The binder covers a stretch of helices and loops on a HEAT repeat domain-containing protein from Actinomycetes, a surface where aromatic side chains lie among acidic and polar ones. Every structure and binding outcome here is a prediction, with no affinity measurement behind it.

Target sequence: MRTELSRHNWGSLRAMGGEADRVPESILALLSSETEDDAWAAYWELENYVVVQGQLFEASQYVVPVLLAALAEEISQVARKAVLELLFQLVSGESDTEEVERGNPDLGSICRQNAQEGIWVIYRELCSGHYDLARDILEVIDRDRDRFAHFVDAYPRGRRKKQRGRVG

Starting binder, the first parent sequence: MSSPTRKELRTALDEAFMEIADRYIPSEDKVERYEEAREYIKSNPELFVKLMKEHARKHGWSTELSEDSQEIVNRYTQ

Structure prediction before any mutation:
Amino acid sequence: MRTELSRHNWGSLRAMGGEADRVPESILALLSSETEDDAWAAYWELENYVVVQGQLFEASQYVVPVLLAALAEEISQVARKAVLELLFQLVSGESDTEEVERGNPDLGSICRQNAQEGIWVIYRELCSGHYDLARDILEVIDRDRDRFAHFVDAYPRGRRKKQRGRVG
Amino acid sequence: MSSPTRKELRTALDEAFMEIADRYIPSEDKVERYEEAREYIKSNPELFVKLMKEHARKHGWSTELSEDSQEIVNRYTQ
């Protein structure tokens, strides 16, 4: 995750109200959180900044790979939940009006494409982590509808399916 | 009766947020307006939930909040 963060000059990318230079600090605060209060405080710093009530900015597309990299690491369950919620907002959003005027009308599609590159990180969460969040993200981003249906059928209640392996 | 989906709930919450910003926050600076809207929602949680449910109804979505749905709403109001 830190290596992915360092791939970008965040101070040169747009976010709500200016540049995205606060993204590294806010991401690191989120990923180090150990309580729900700390996780959601850091989450709101990011939601009011790189996605604002469904509106996306230039920086939004580059946050997605950072979140995928973070999910592949050992972070707390509360941090993991907040990361998945932010990812859901990013893949469900659309370009802010000013980004459309600057020639970036497809930020939502770009965020979805970027999330698809780490789709198995999200499927890991479906199988053994935060099922409901993972399912809701996969419903938005997975183009393979047969795969999505197959995995959802295997995990119908947000946990391992009931054991049916007796005799069978 | 089933709860709204996450997408439905988040959409209704976002619409209620924007309605509060548009109706009750006089600032024309976009950053200040949304920060003030967030604080206004914390001070007026019952209004916010009422508006969210009105937006959900306009879409034909459920307004019944499970414990998990209420947790999401609480992130706005607390």

## Design 1

What does E71Y do in the binder's fourth helix? Predicted binding is essentially unchanged, and the parent sequence stays. Glu71 forms a salt bridge with the target's Lys81 but sits near its like-charged Glu36. Tyrosine hydrogen-bonds to Glu36 and Trp40 and packs against Trp40 and Lys81, apparently an even trade.

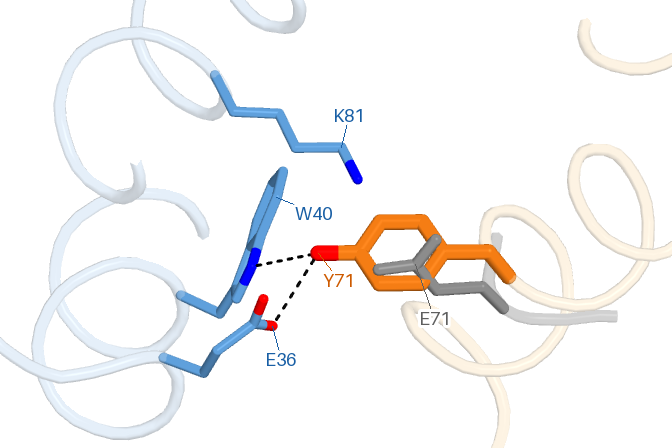
E71Y beside target Glu36, Trp40 and Lys81, with the old side chain gray, the new one orange and the target's residues blue. Each close-up shows one of several predicted models, with close polar atoms joined by dashes; the text goes by what most predictions agree on, which may be fewer bonds.

## Design 2

How does Y76R, in the same helix, fare? Predicted binding is improved, making this the parent sequence. Arginine keeps tyrosine's packing against the target's Trp44 and adds a salt bridge to Glu47 and a hydrogen bond to Gln53. Its long, positively tipped chain seems suited to an aromatic ring beside an acid. Binder Lys30, Tyr34 and Arg38 also gain hydrogen bonds.

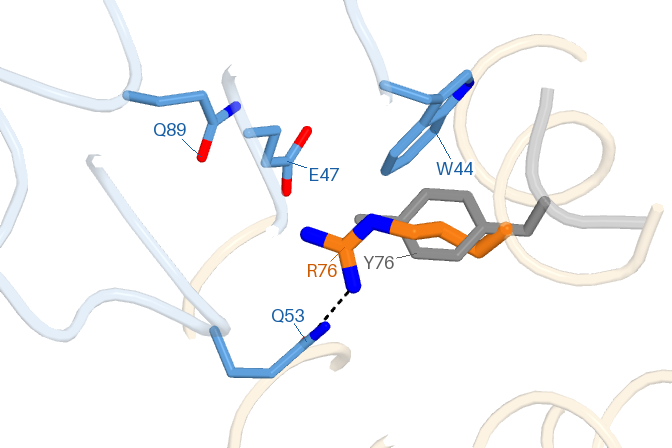
Y76R with target Trp44, Glu47, Gln53 and Gln89.

## Design 3

What follows from R6L + R38E + D68E? The predicted effect is negative, so the parent sequence stands. Leu6, in the first helix, lacks arginine's salt bridges to the target's Glu85 and Asp136. Glu38, in the second, trades target Asn48 for Gln53, while Glu68 has no stable partner. The binder shifts, and no single edit can be blamed.

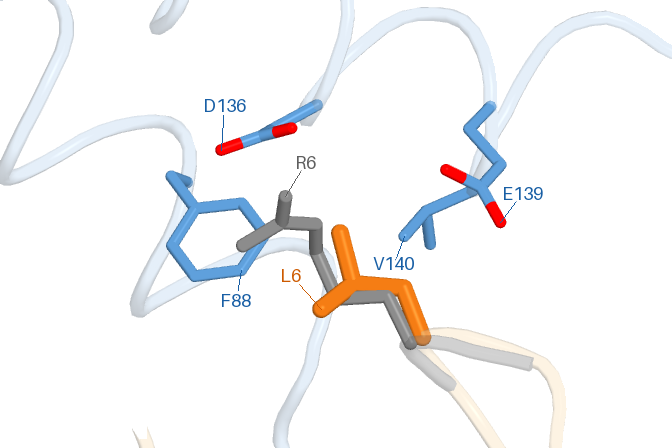
R6L near target Phe88, Asp136, Glu139 and Val140, with the old binder laid onto the new pose.

## Design 4

Where does R75Y, in the fourth helix, lead? Predicted binding is greatly reduced, and the edit is dropped. Tyrosine packs against the target's Trp40 and Trp44 but gives up arginine's salt bridge to Glu85. That charge pair seems to outweigh both the extra aromatic contact and relief from the target's like-charged Lys81.

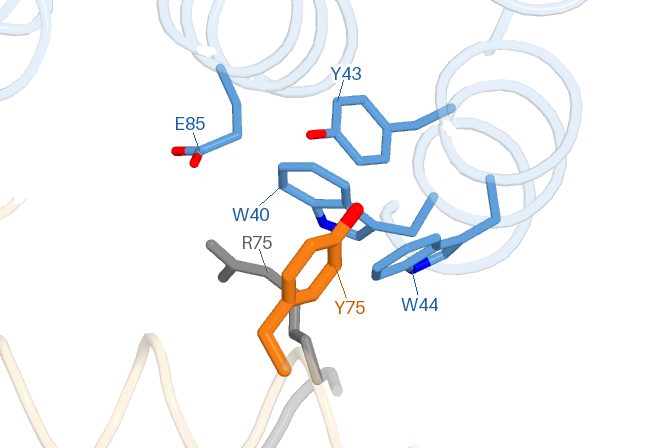
R75Y with target Trp40, Tyr43, Trp44 and Glu85.

## Design 5

What happens with K7P? The predicted effect is strongly negative, leaving the parent sequence in place. Lys7 only grazes the target's Phe88 and Val140, and proline packs against Phe88, so contacts do not explain the loss. Proline lacks a backbone amide hydrogen and may distort the first helix.

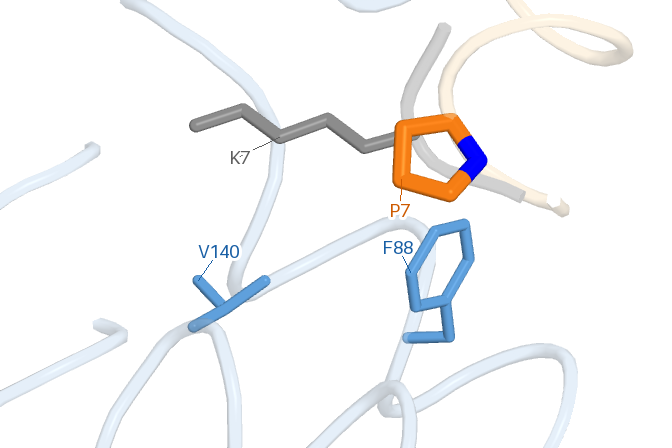
K7P beside target Phe88 and Val140.

## Design 6

How does the second helix respond to Y34L? Predicted binding is reduced, and tyrosine stays. It rests against the target's Met16 and Val52 and hydrogen-bonds to Gln55, whereas leucine touches only Met16. The ring's reach and its hydroxyl probably both help.

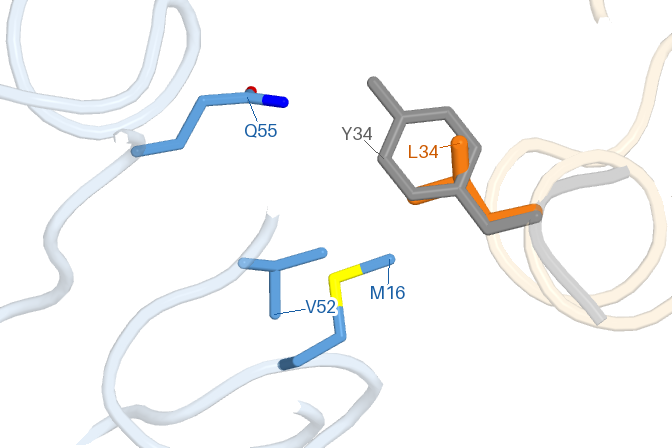
Y34L with target Met16, Val52 and Gln55.

## Design 7

What comes of R10Q in the first helix? The predicted effect is positive, and this becomes the parent sequence. Glutamine retains arginine's packing against the target's Phe88 and its hydrogen bond to Gln89. Arg10 has no salt bridge in the preceding model, so its charge may be dispensable. The contacts do not clearly explain the gain, especially as binder Arg6 loses its bridge to target Asp136.

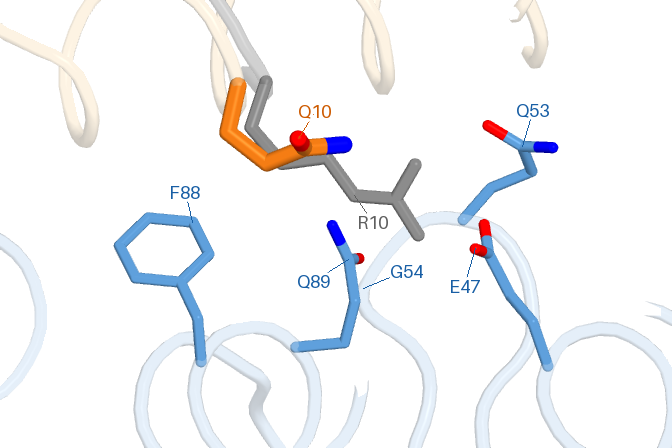
R10Q among target Glu47, Gln53, Gly54, Phe88 and Gln89.

## Design 8

What is the result of R6K + R38Y + R76L? Predicted binding is sharply reduced, and none is kept. Lys6 preserves arginine's contacts, and Tyr38 adds contacts with the target's Trp44 and Gln53. Leu76 touches Trp44 but cannot pair with Glu47. That lost salt bridge is a plausible cause, though it is not tested alone.

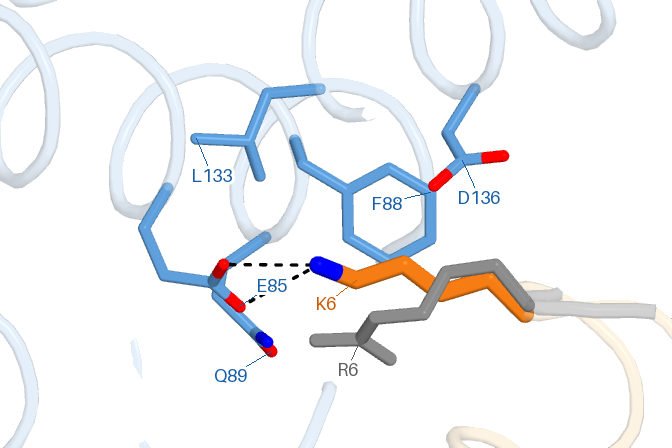
R6K with target Glu85, Phe88, Gln89, Leu133 and Asp136.

## Design 9

How does R6P + M18K + D68Y compare? Predicted binding is about the same, so the parent sequence remains. Pro6 keeps packing against the target's Phe88 and Asp136 but loses the Glu85 salt bridge. Position 18 goes from brushing target Gln55 to no lasting contact. Tyr68 replaces an acid near the target's Asp132, packs there and hydrogen-bonds to Asp136. Gains and losses may cancel.

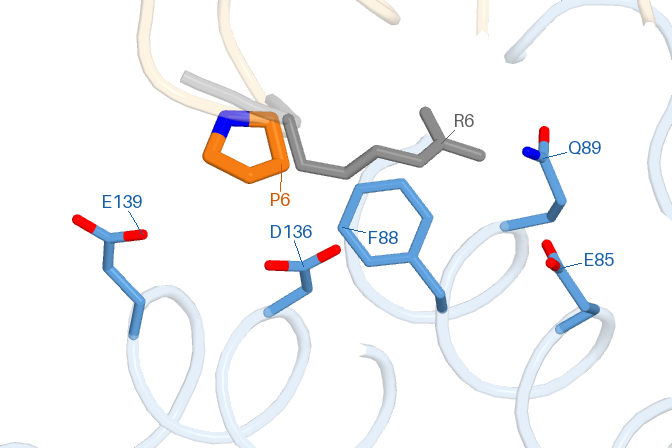
R6P near target Glu85, Phe88, Gln89, Asp136 and Glu139.

## Design 10

What about D14S + F17H + R76N? The predicted effect is heavily negative, and all three are discarded. In the first helix, Ser14 and His17 still lie against the target's Gln53, with serine adding a hydrogen bond. Asn76, short and neutral, loses the bridge to target Glu47 and finds no steady replacement. That loss and the removal of the phenyl ring at 17 could both contribute.

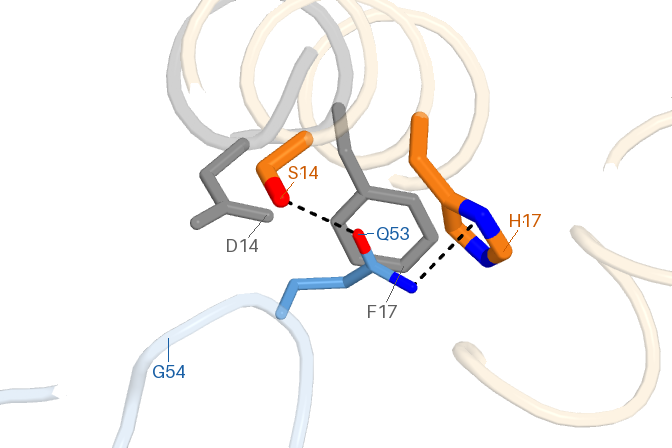
D14S and F17H beside target Gln53 and Gly54.

## Design 11

What does K7L + Q10Y + D14H bring to the first helix? Predicted binding is improved, and all three enter the parent sequence. Leu7 leaves the target's Ser92 to pack against Phe88. Tyr10 exchanges a hydrogen bond to Gln89 for packing there and keeps the Phe88 contact, while His14 stays against Gln53. Binder Arg6 regains its bridge to target Asp136, and binder Glu71 pairs with target Lys81. Better nonpolar cover of Phe88 may help, but the credit belongs to the set.

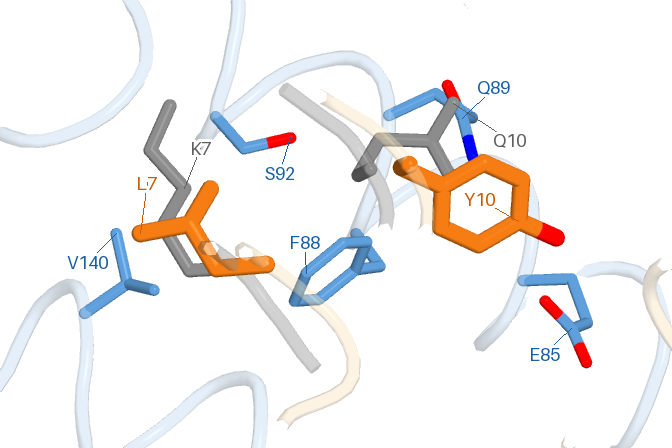
Q10Y and K7L with target Glu85, Phe88, Gln89, Ser92 and Val140.

## Design 12

What does R6V do alone? Predicted binding is greatly reduced, and arginine is retained. Arg6 bridges the target's Glu85 and Asp136 and packs against Phe88 and Leu133. With valine, the binder's placement is too uncertain to assign contacts. Lost reach and charge are likely factors, although Pro6 is tolerated alongside other edits in design 9, so arginine is not always required.

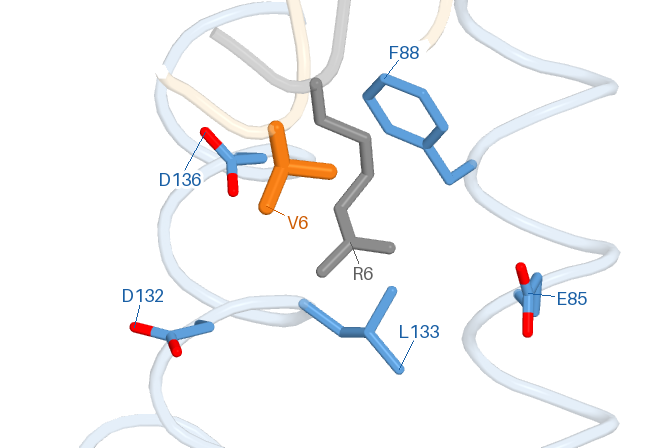
R6V with target Glu85, Phe88, Asp132, Leu133 and Asp136.

## Design 13

How does S2L + R6V + Y10Q turn out? The predicted effect is strongly negative, and the parent sequence holds. Binder position 2, in a loop, makes no stable contact either way. The binder moves, with Val6 meeting the target's Phe88, Glu139 and Val140 but forming no salt bridges, and Gln10 hydrogen-bonding to Gln89 and Ser92. Binder Lys30 loses target Gln55 and Asp96. The result is consistent with R6V alone.

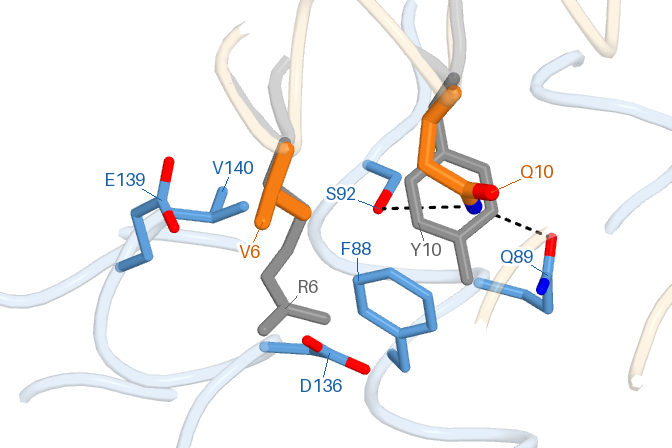
R6V and Y10Q near target Phe88, Gln89, Ser92 and Glu139, with the old binder laid onto the new pose.

## Design 14

What is the effect of F17H by itself? Predicted binding is reduced, so phenylalanine stays. Both rings lie against the target's Gln53, but binder Leu7, Lys30 and Arg38 each lose a contact. The smaller, more polar histidine may support the binder's own packing less well, which its target contact would not reveal.

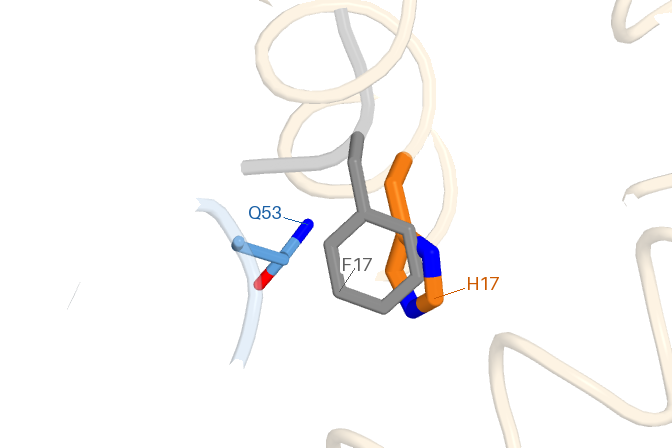
F17H beside target Gln53.

## Design 15

Where does L7F + F17N + R76E leave the binder? Predicted binding is much reduced, and the set is dropped. Phe7 scarcely reaches the target's Phe88, while Asn17 adds a hydrogen bond to Gln53. Glu76 still touches Trp44 but puts a negative charge beside Glu47. Turning attraction into repulsion probably hurts, though the other edits may share the blame.

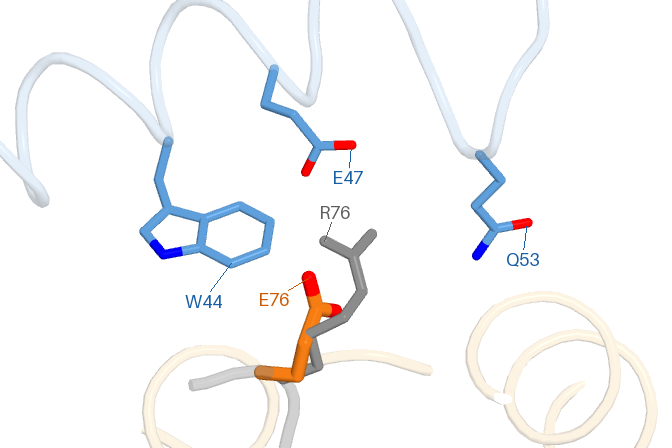
R76E with target Trp44, Glu47 and Gln53.

## Design 16

What results from F17Y + M18S + K30W? The predicted effect is markedly negative, and the parent sequence is kept. Tyr17 stays against the target's Gln53, and Ser18 loses only a faint touch on Gln55. In the second helix, Trp30 keeps the Met16 contact but lacks lysine's hydrogen bond to Gln55 and salt bridge to Asp96. Binder Tyr34 also loses its bond to Gln55, so this polar network is the leading suspect.

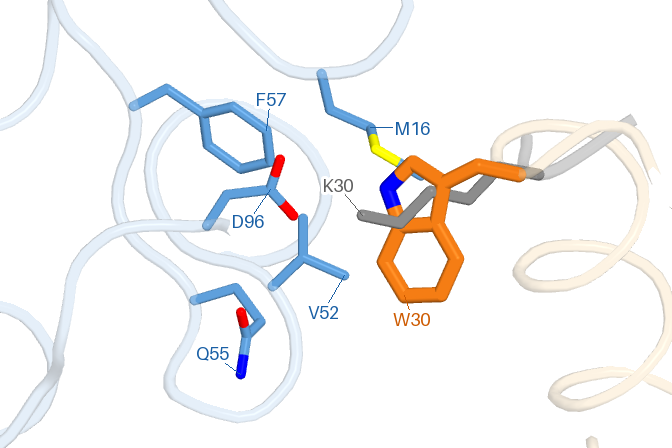
K30W among target Met16, Val52, Gln55, Phe57 and Asp96.

## Design 17

How does R6Y + H14Q + R38K perform? Predicted binding is steeply reduced, and none is carried forward. Tyr6 packs against the target's Phe88, Asp132, Leu133 and Asp136 but forms no salt bridges. Gln14 remains on Gln53, while Lys38 loses arginine's hydrogen bond to Asn48. The binder shifts, suggesting that broad packing does not replace these polar links, though no edit is isolated.

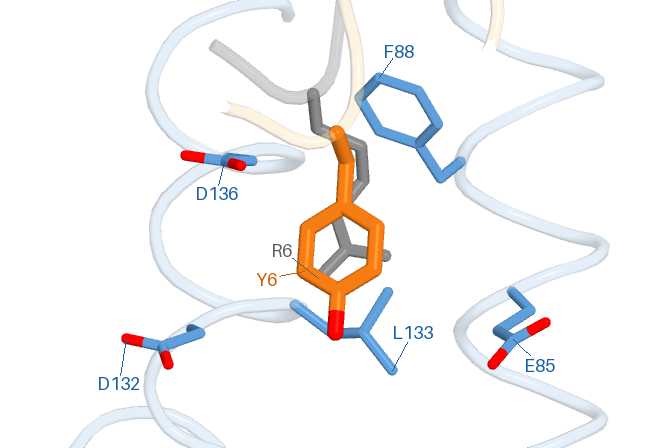
R6Y with target Glu85, Phe88, Asp132, Leu133 and Asp136.

## What this target wants

Design 11 is the best overall, with a confidently modelled interface and predicted binding greatly improved over the start. It carries K7L + R10Y + D14H + Y76R.

Final sequence: MSSPTRLELYTALHEAFMEIADRYIPSEDKVERYEEAREYIKSNPELFVKLMKEHARKHGWSTELSEDSQEIVNRRTQ

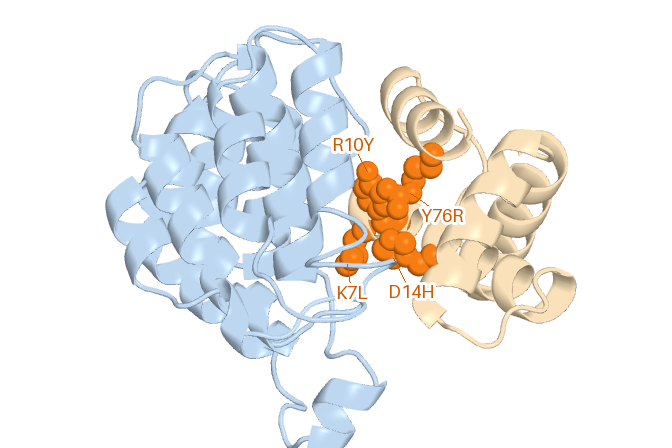
The whole final complex, with the target pale blue, the binder pale orange and side chains that differ from the start as orange spheres.

The predictions favor long, positive side chains facing the target's acids. Binder Arg6 pairs with Glu85 and Asp136, Arg75 with Glu85, and Arg76 with Glu47, each also packing against an aromatic ring. Single edits support all three. Binder Lys30, reaching Gln55 and Asp96, and Arg38, bonded to Asn48, look useful too, but are only changed in combinations.

Between these charges, the models favor nonpolar and aromatic cover: binder Leu7 and Tyr10 on the target's Phe88, His14 and Phe17 on Gln53, and Val31 and Tyr34 on Met16, with Tyr34 also bonded to Gln55. Position 10 needs no positive charge, and position 71 accepts glutamate or tyrosine.

The predictions argue against valine at binder position 6, proline at 7, histidine at 17, leucine at 34 and tyrosine at 75, and less directly against neutral or acidic replacements for Arg76. Extra packing is not expected to make up reliably for a lost salt bridge.